Scientist: The target is single-stranded DNA-binding protein from Corynebacterium: MLPKTEINGNAVADWQEGVTNNGTGYINGRVACNKNRRNQSDGSWETVAAFFVNVTWWNPPQGVTLPRKGDRVQTYGELSTQQFEDKTGAHRTSSQLTAAFVRTFPKQDKPKPQGGWEQQGRAAQQSAWNAQPDDDEPPF

The starting design is an 81-residue minibinder: SKYDLNNIAMPTTPVPGSDLVLVNLIPLPKDGDDGDDDGGDVDSDLNVNFGAVPKKLANDPAYREKLYDKAMKIFKELLAQ

Predicted starting complex, target first:
């Protein structure tokens, strides 16, 4: 039985999405978790511990937000370790998480489909604008 | 750069219910890899995913060299920016 854990960290690069040859959708990326402390002599921040994990979420919900480089990521899933040899023949390990979910908190101030800036409101209103005005709930 | 592009890790992630694996390529740092023969963790802030391939192909040395070459070109472009 593999451990289940929550991971909170930052995307090291833009995540990728795709569909495998057998039709399985996915999003995949790498998360860095850092423990920082303030250097009391100069007030700067330094990293005292780090953990890196490759995260895969199989068959994610439609319209899932892909983490972009630097975005804060919260995920939960099943943790495992892969052992392999690198190109030089050295033995390496890679931590991998099979995610039950991935939640992205965009770090940069860019428009989403909904929220934030006045221009965001236009995108959301554009979707609502194409809907029938002030109608009761659809017959369904 | 802080990366040794001749030292690239290629971890795989099994695709459920198939013989496919997702392949990631991750360049390793130049410093601190002394003694890494004993299974040190991959510590890198770059990552490339080439999608899913059959596990048998991912283990083929000739195919692995092709992936290393592709990844090296991408990393050189990323680091030149």

Where does it sit?

Colleague: Across the target's strands and neighbouring loops, including aromatic Tyr26, Phe52, Trp58 and Phe84 and polar Gln16, Asn28 and Arg30. All structures and outcomes here are computed, not measured.

Scientist: Binder Pro11 rests against target Phe84 and Ser94. Any binding benefit from proline 11 to tryptophan?

Colleague: None, it's a predicted liability. No reliable pose emerges; perhaps this loop needs proline's compact, rigid ring.

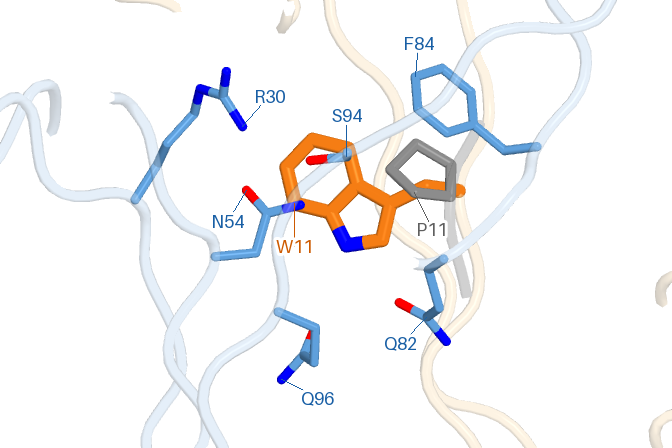
Proline 11 to tryptophan near target Phe84 and Ser94, with the old side chain gray, the new orange and target residues blue. Dashes in these pictures mark polar contacts in a single prediction; the text follows the consensus of the predictions, so the two can differ.

Scientist: Met72, in the binder's second helix, makes no lasting target contact. Is methionine 72 to leucine worse than the running best?

Colleague: No, predicted binding is equivalent. Leucine makes none either, which probably explains it.

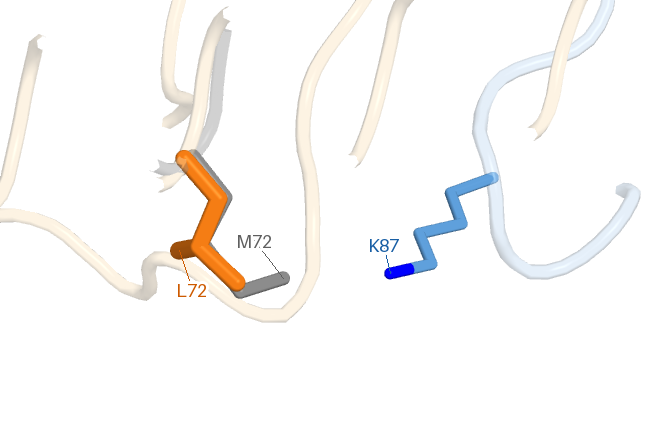
Methionine 72 to leucine, with target Lys87.

Scientist: Binder Leu22 touches target Tyr26, Asn28 and Trp58. Binder Val42 touches target Phe84, and its backbone hydrogen-bonds to Arg30 and Thr93. Leucine 22 to arginine with valine 42 to leucine: gain, loss or neutral?

Colleague: A large predicted loss, with no dependable pose. Burying a charge among aromatics may be costly, but either mutation could be responsible.

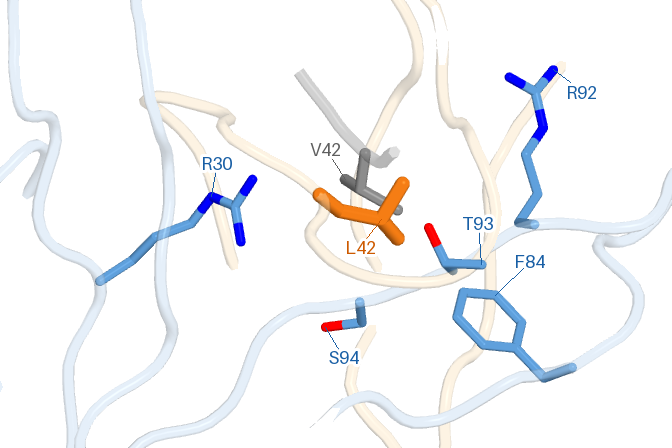
Valine 42 to leucine, overlaid on the earlier pose near target Arg30, Phe84 and Thr93.

Scientist: Binder Asp43 meets target Phe52, and binder Tyr68 meets target Lys87. Any benefit from aspartate 43 to tyrosine with tyrosine 68 to glutamine?

Colleague: Yes, a large predicted benefit, making this the running best. Tyr43 covers target Ala50 and Phe52, while Gln68 only grazes Lys87. A ring plausibly suits that nonpolar patch better than a carboxylate, though neither mutation is isolated.

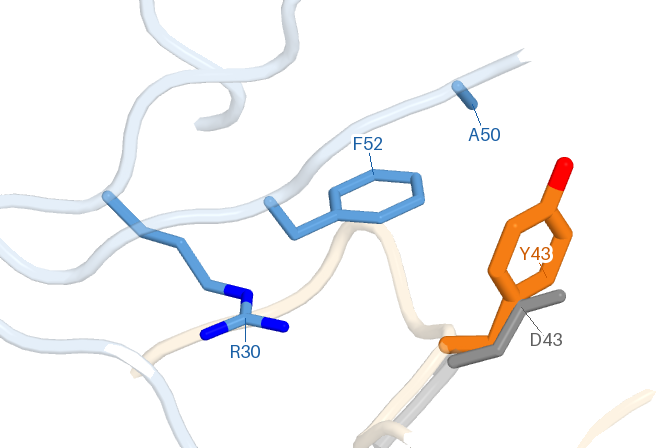
Aspartate 43 to tyrosine beside target Ala50 and Phe52.

Scientist: Asn49, on the binder's third strand, now hydrogen-bonds to target Tyr26 and, through its backbone, Gln16. Is asparagine 49 to threonine worse?

Colleague: No, it is predicted to bind better, and joins the running best. Threonine keeps target Gln16 and trades the Tyr26 bond for packing and a hydrogen bond with Asn28. Its branched shape may also favor the strand.

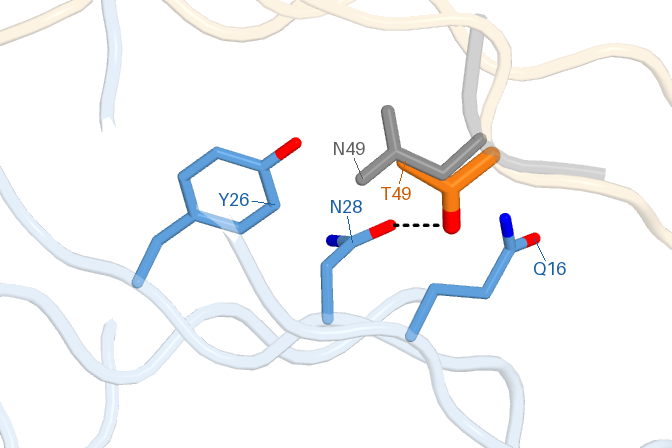
Asparagine 49 to threonine among target Gln16, Tyr26 and Asn28.

Scientist: How would you label valine 42 to alanine, trimming the side chain on target Phe84?

Colleague: A predicted loss. Alanine only brushes target Phe52, and binder Gly39 and Gly40 lose their backbone bonds to target His91. Valine seems to anchor this loop.

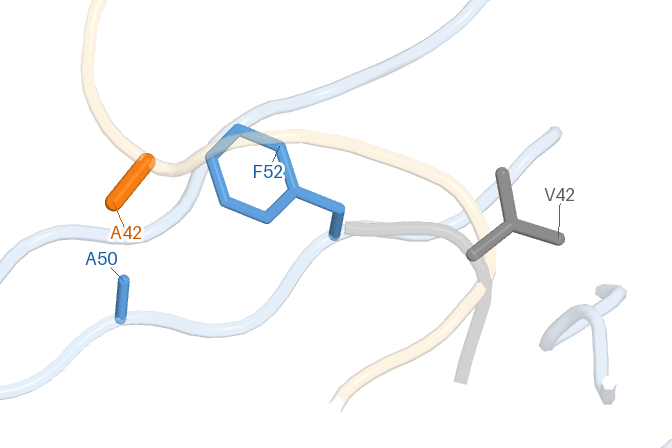
Valine 42 to alanine near target Ala50 and Phe52, with the old binder overlaid on the new pose.

Scientist: Binder Leu46 skims target Val12, Ala13 and Arg30, and binder Asn47 leans on that arginine. Any benefit from leucine 46 to phenylalanine with asparagine 47 to tyrosine?

Colleague: None, modelled binding is worse. Phe46 grazes target Val12, Tyr47 meets target Gly29, Arg30 and Asn54, and the pose shifts. Binder Thr12 loses bonds to target Gln82 and Gln96, so added bulk may disturb distant contacts.

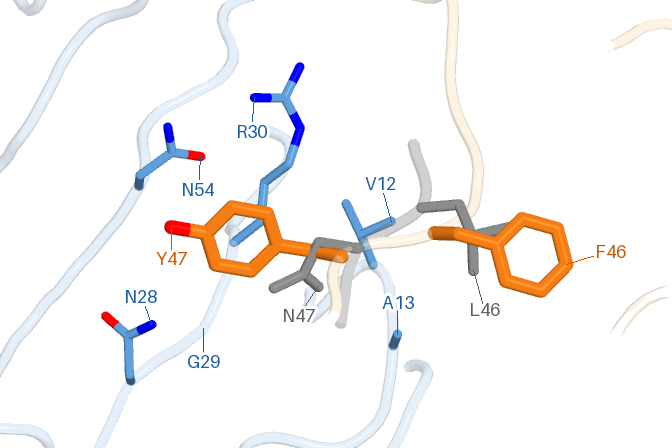
Leucine 46 to phenylalanine and asparagine 47 to tyrosine near target Val12, Arg30 and Asn54.

Scientist: Binder Leu28 lies against target Asp86 and Arg92. Is leucine 28 to glutamine worse, paired with asparagine 47 to aspartate beside target Arg30?

Colleague: Yes, far worse in the prediction. Gln28 hydrogen-bonds to target Arg92 and Asp47 to target Asn54, but binder Asn24 loses its Asn54 bond and the glycines release target His91. The new bonds apparently don't repay those losses.

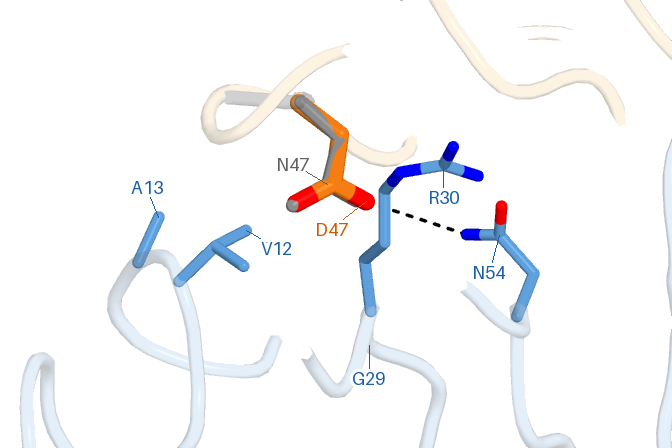
Asparagine 47 to aspartate near target Arg30 and Asn54.

Scientist: Binder Gly40 pairs with the backbone of target His91 and Thr93. Gain, loss or neutral for glycine 40 to alanine, plus leucine 22 to alanine at target Tyr26 and Trp58?

Colleague: A large computed loss, without a trustworthy pose. Ala22 may underfill the aromatic patch, or the loop may need glycine's flexibility.

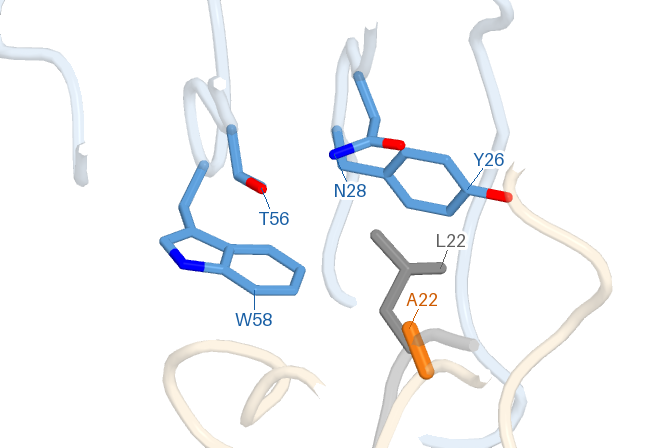
Leucine 22 to alanine, overlaid on the earlier pose near target Tyr26 and Trp58.

Scientist: Binder Ile26 touches target Arg30. Any benefit from isoleucine 26 to arginine, with leucine 22 to isoleucine at that same aromatic patch?

Colleague: None, it's a major predicted liability, and the binder's placement is uncertain. The two arginines may repel, or isoleucine's branching may fit poorly.

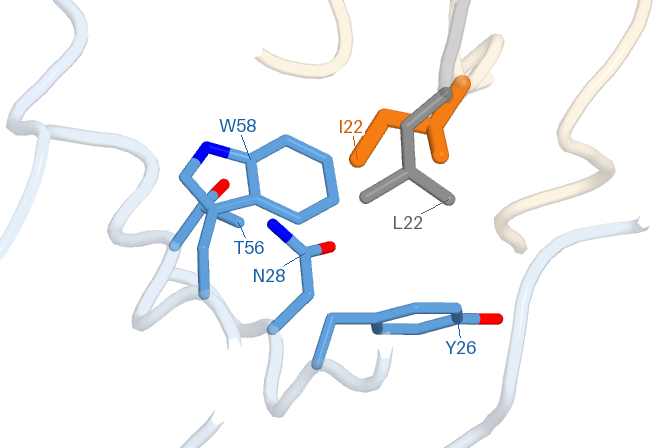
Leucine 22 to isoleucine, overlaid on the earlier pose near target Tyr26 and Trp58.

Scientist: Binder Gly35 has no steady target partner. Is glycine 35 to aspartate worse?

Colleague: No, expected binding is about the same. Aspartate finds no partner either, so this loop position probably matters little.

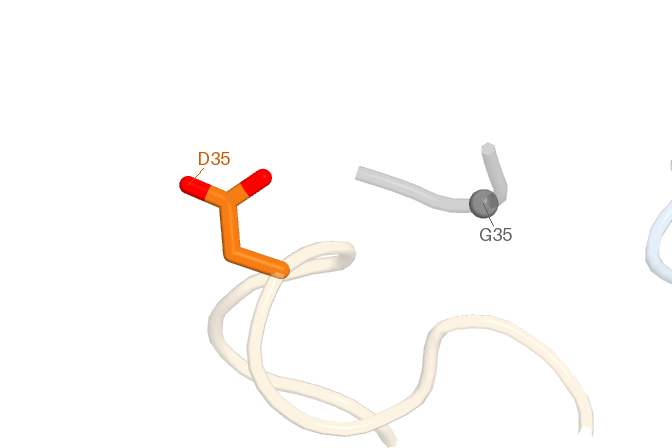
Glycine 35 to aspartate, with the old binder overlaid on the new pose and no target residue nearby.

Scientist: Thr13, on the binder's first strand, hydrogen-bonds to target Gln96. Your label for threonine 13 to isoleucine?

Colleague: A large predicted loss. Isoleucine reaches target Thr56 and Trp58 but lacks the bonding hydroxyl, and the glycine bonds to target His91 disappear. A small polar residue seems to fit better.

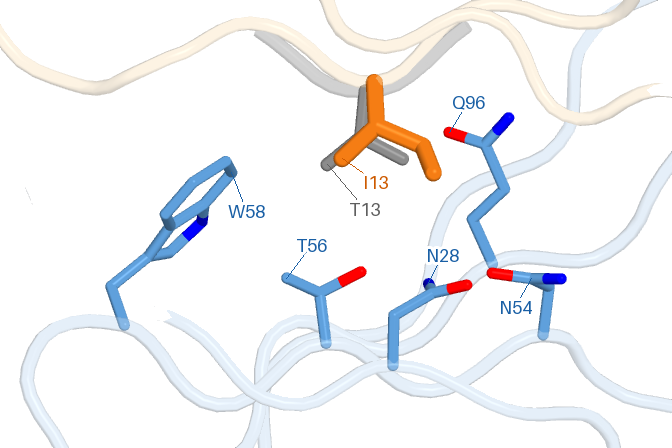
Threonine 13 to isoleucine near target Thr56, Trp58 and Gln96, with the old binder overlaid on the new pose.

Scientist: Binder Val42 and Ser44 both bond to target Arg30 through their backbones. Any benefit from valine 42 to alanine with serine 44 to tryptophan?

Colleague: None, predicted binding is far worse. Ala42 has no steady contact, Trp44 lies on target Arg30, and the pose moves. The drop exceeds that for alanine alone, suggesting tryptophan adds harm.

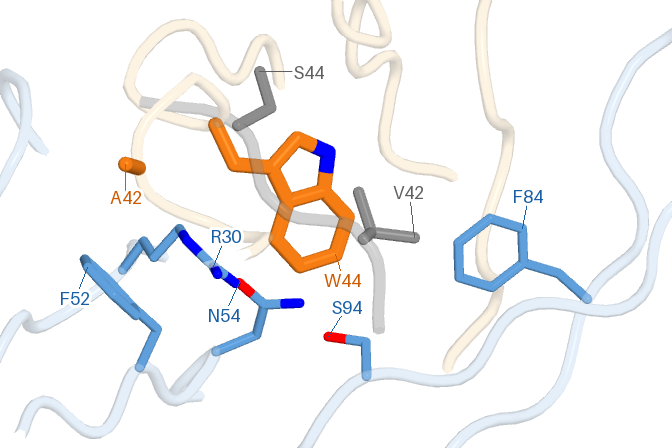
Valine 42 to alanine and serine 44 to tryptophan near target Arg30 and Phe84, with the old binder overlaid on the new pose.

Scientist: Binder Leu20 touches target Asn21 and Asn22. Is leucine 20 to isoleucine worse?

Colleague: No, it is modelled as equivalent. Both contacts persist, so this spot seems to accept either shape.

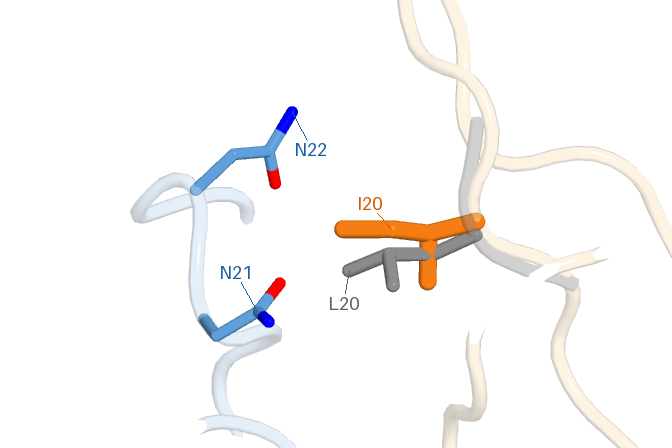
Leucine 20 to isoleucine beside target Asn21 and Asn22, with the old binder overlaid on the new pose.

Scientist: Binder Tyr43 covers target Ala50 and Phe52, and binder Gln68 now rests on target Lys87. Tyrosine 43 to leucine with glutamine 68 to glutamate: gain, loss or neutral?

Colleague: Neutral, as predicted binding goes, so the running best stands. Leucine keeps Phe52, and glutamate forms a salt bridge with Lys87. Another nonpolar residue may suffice at 43, or the mutations may offset each other.

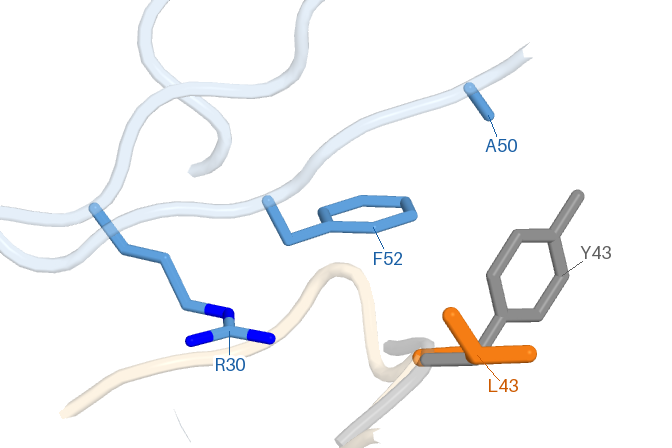
Tyrosine 43 to leucine near target Ala50 and Phe52.

Scientist: Binder Pro16 sits against target Trp58. Any benefit from proline 16 to methionine?

Colleague: None, it's a predicted liability. Methionine leaves Trp58 and only skims target Asn22. Proline probably both shapes the loop and fits against the aromatic ring.

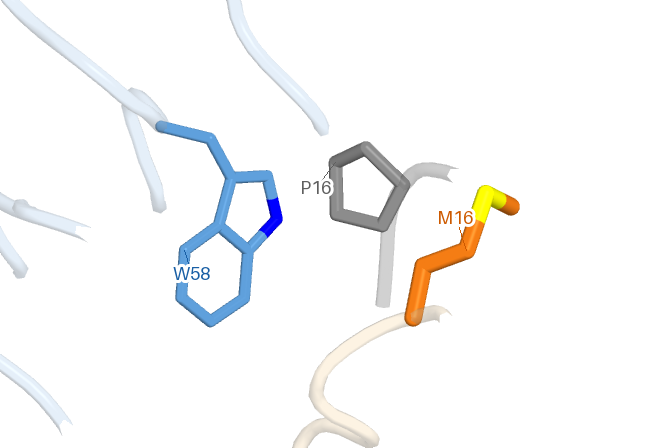
Proline 16 to methionine beside target Trp58.

Scientist: Binder Asp41 hydrogen-bonds to target Thr93. Is aspartate 41 to glutamine worse?

Colleague: No, computed binding is comparable. Glutamine merely brushes target Phe51, Arg92, Thr93 and Ser95, so that bond seems dispensable.

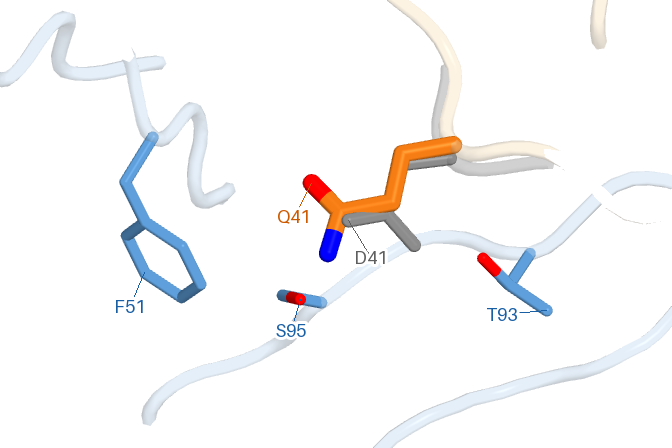
Aspartate 41 to glutamine near target Phe51, Thr93 and Ser95.

Scientist: Which design is best overall?

Colleague: The one carrying aspartate 43 to tyrosine, tyrosine 68 to glutamine and asparagine 49 to threonine. It is predicted to bind far better than the start, with a confidently modelled interface.

Its sequence is: SKYDLNNIAMPTTPVPGSDLVLVNLIPLPKDGDDGDDDGGDVYSDLNVTFGAVPKKLANDPAYREKLQDKAMKIFKELLAQ

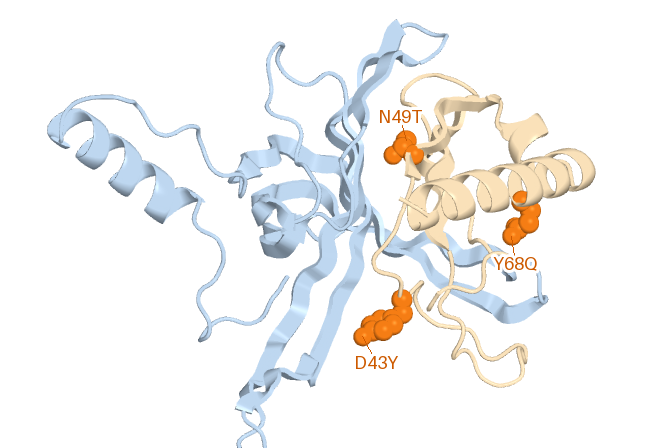
The final complex, with the target pale blue, the binder pale orange and the mutated side chains as orange spheres.

Scientist: So what does this target want from a binder?

Colleague: The predictions favor well-fitted nonpolar side chains on the target's aromatics: binder Pro16 on Trp58, binder Val42 on Phe84 and, judging from paired mutations, binder Leu22 at Tyr26 and Trp58, with tyrosine or perhaps leucine at 43 over Phe52. They favor threonines at binder 13 and 49, facing target Gln96 and Asn28, along with proline at 11 and a loop whose backbone pairs with target His91 and Thr93.

They disfavor shrinking binder Val42 or putting larger residues in place of those prolines. Less certainly, they warn against bulky aromatics at binder 44, 46 and 47, arginine at 22 or 26, and glutamine at 28 combined with aspartate at 47. New contacts appear to be worth little when they displace the existing anchors.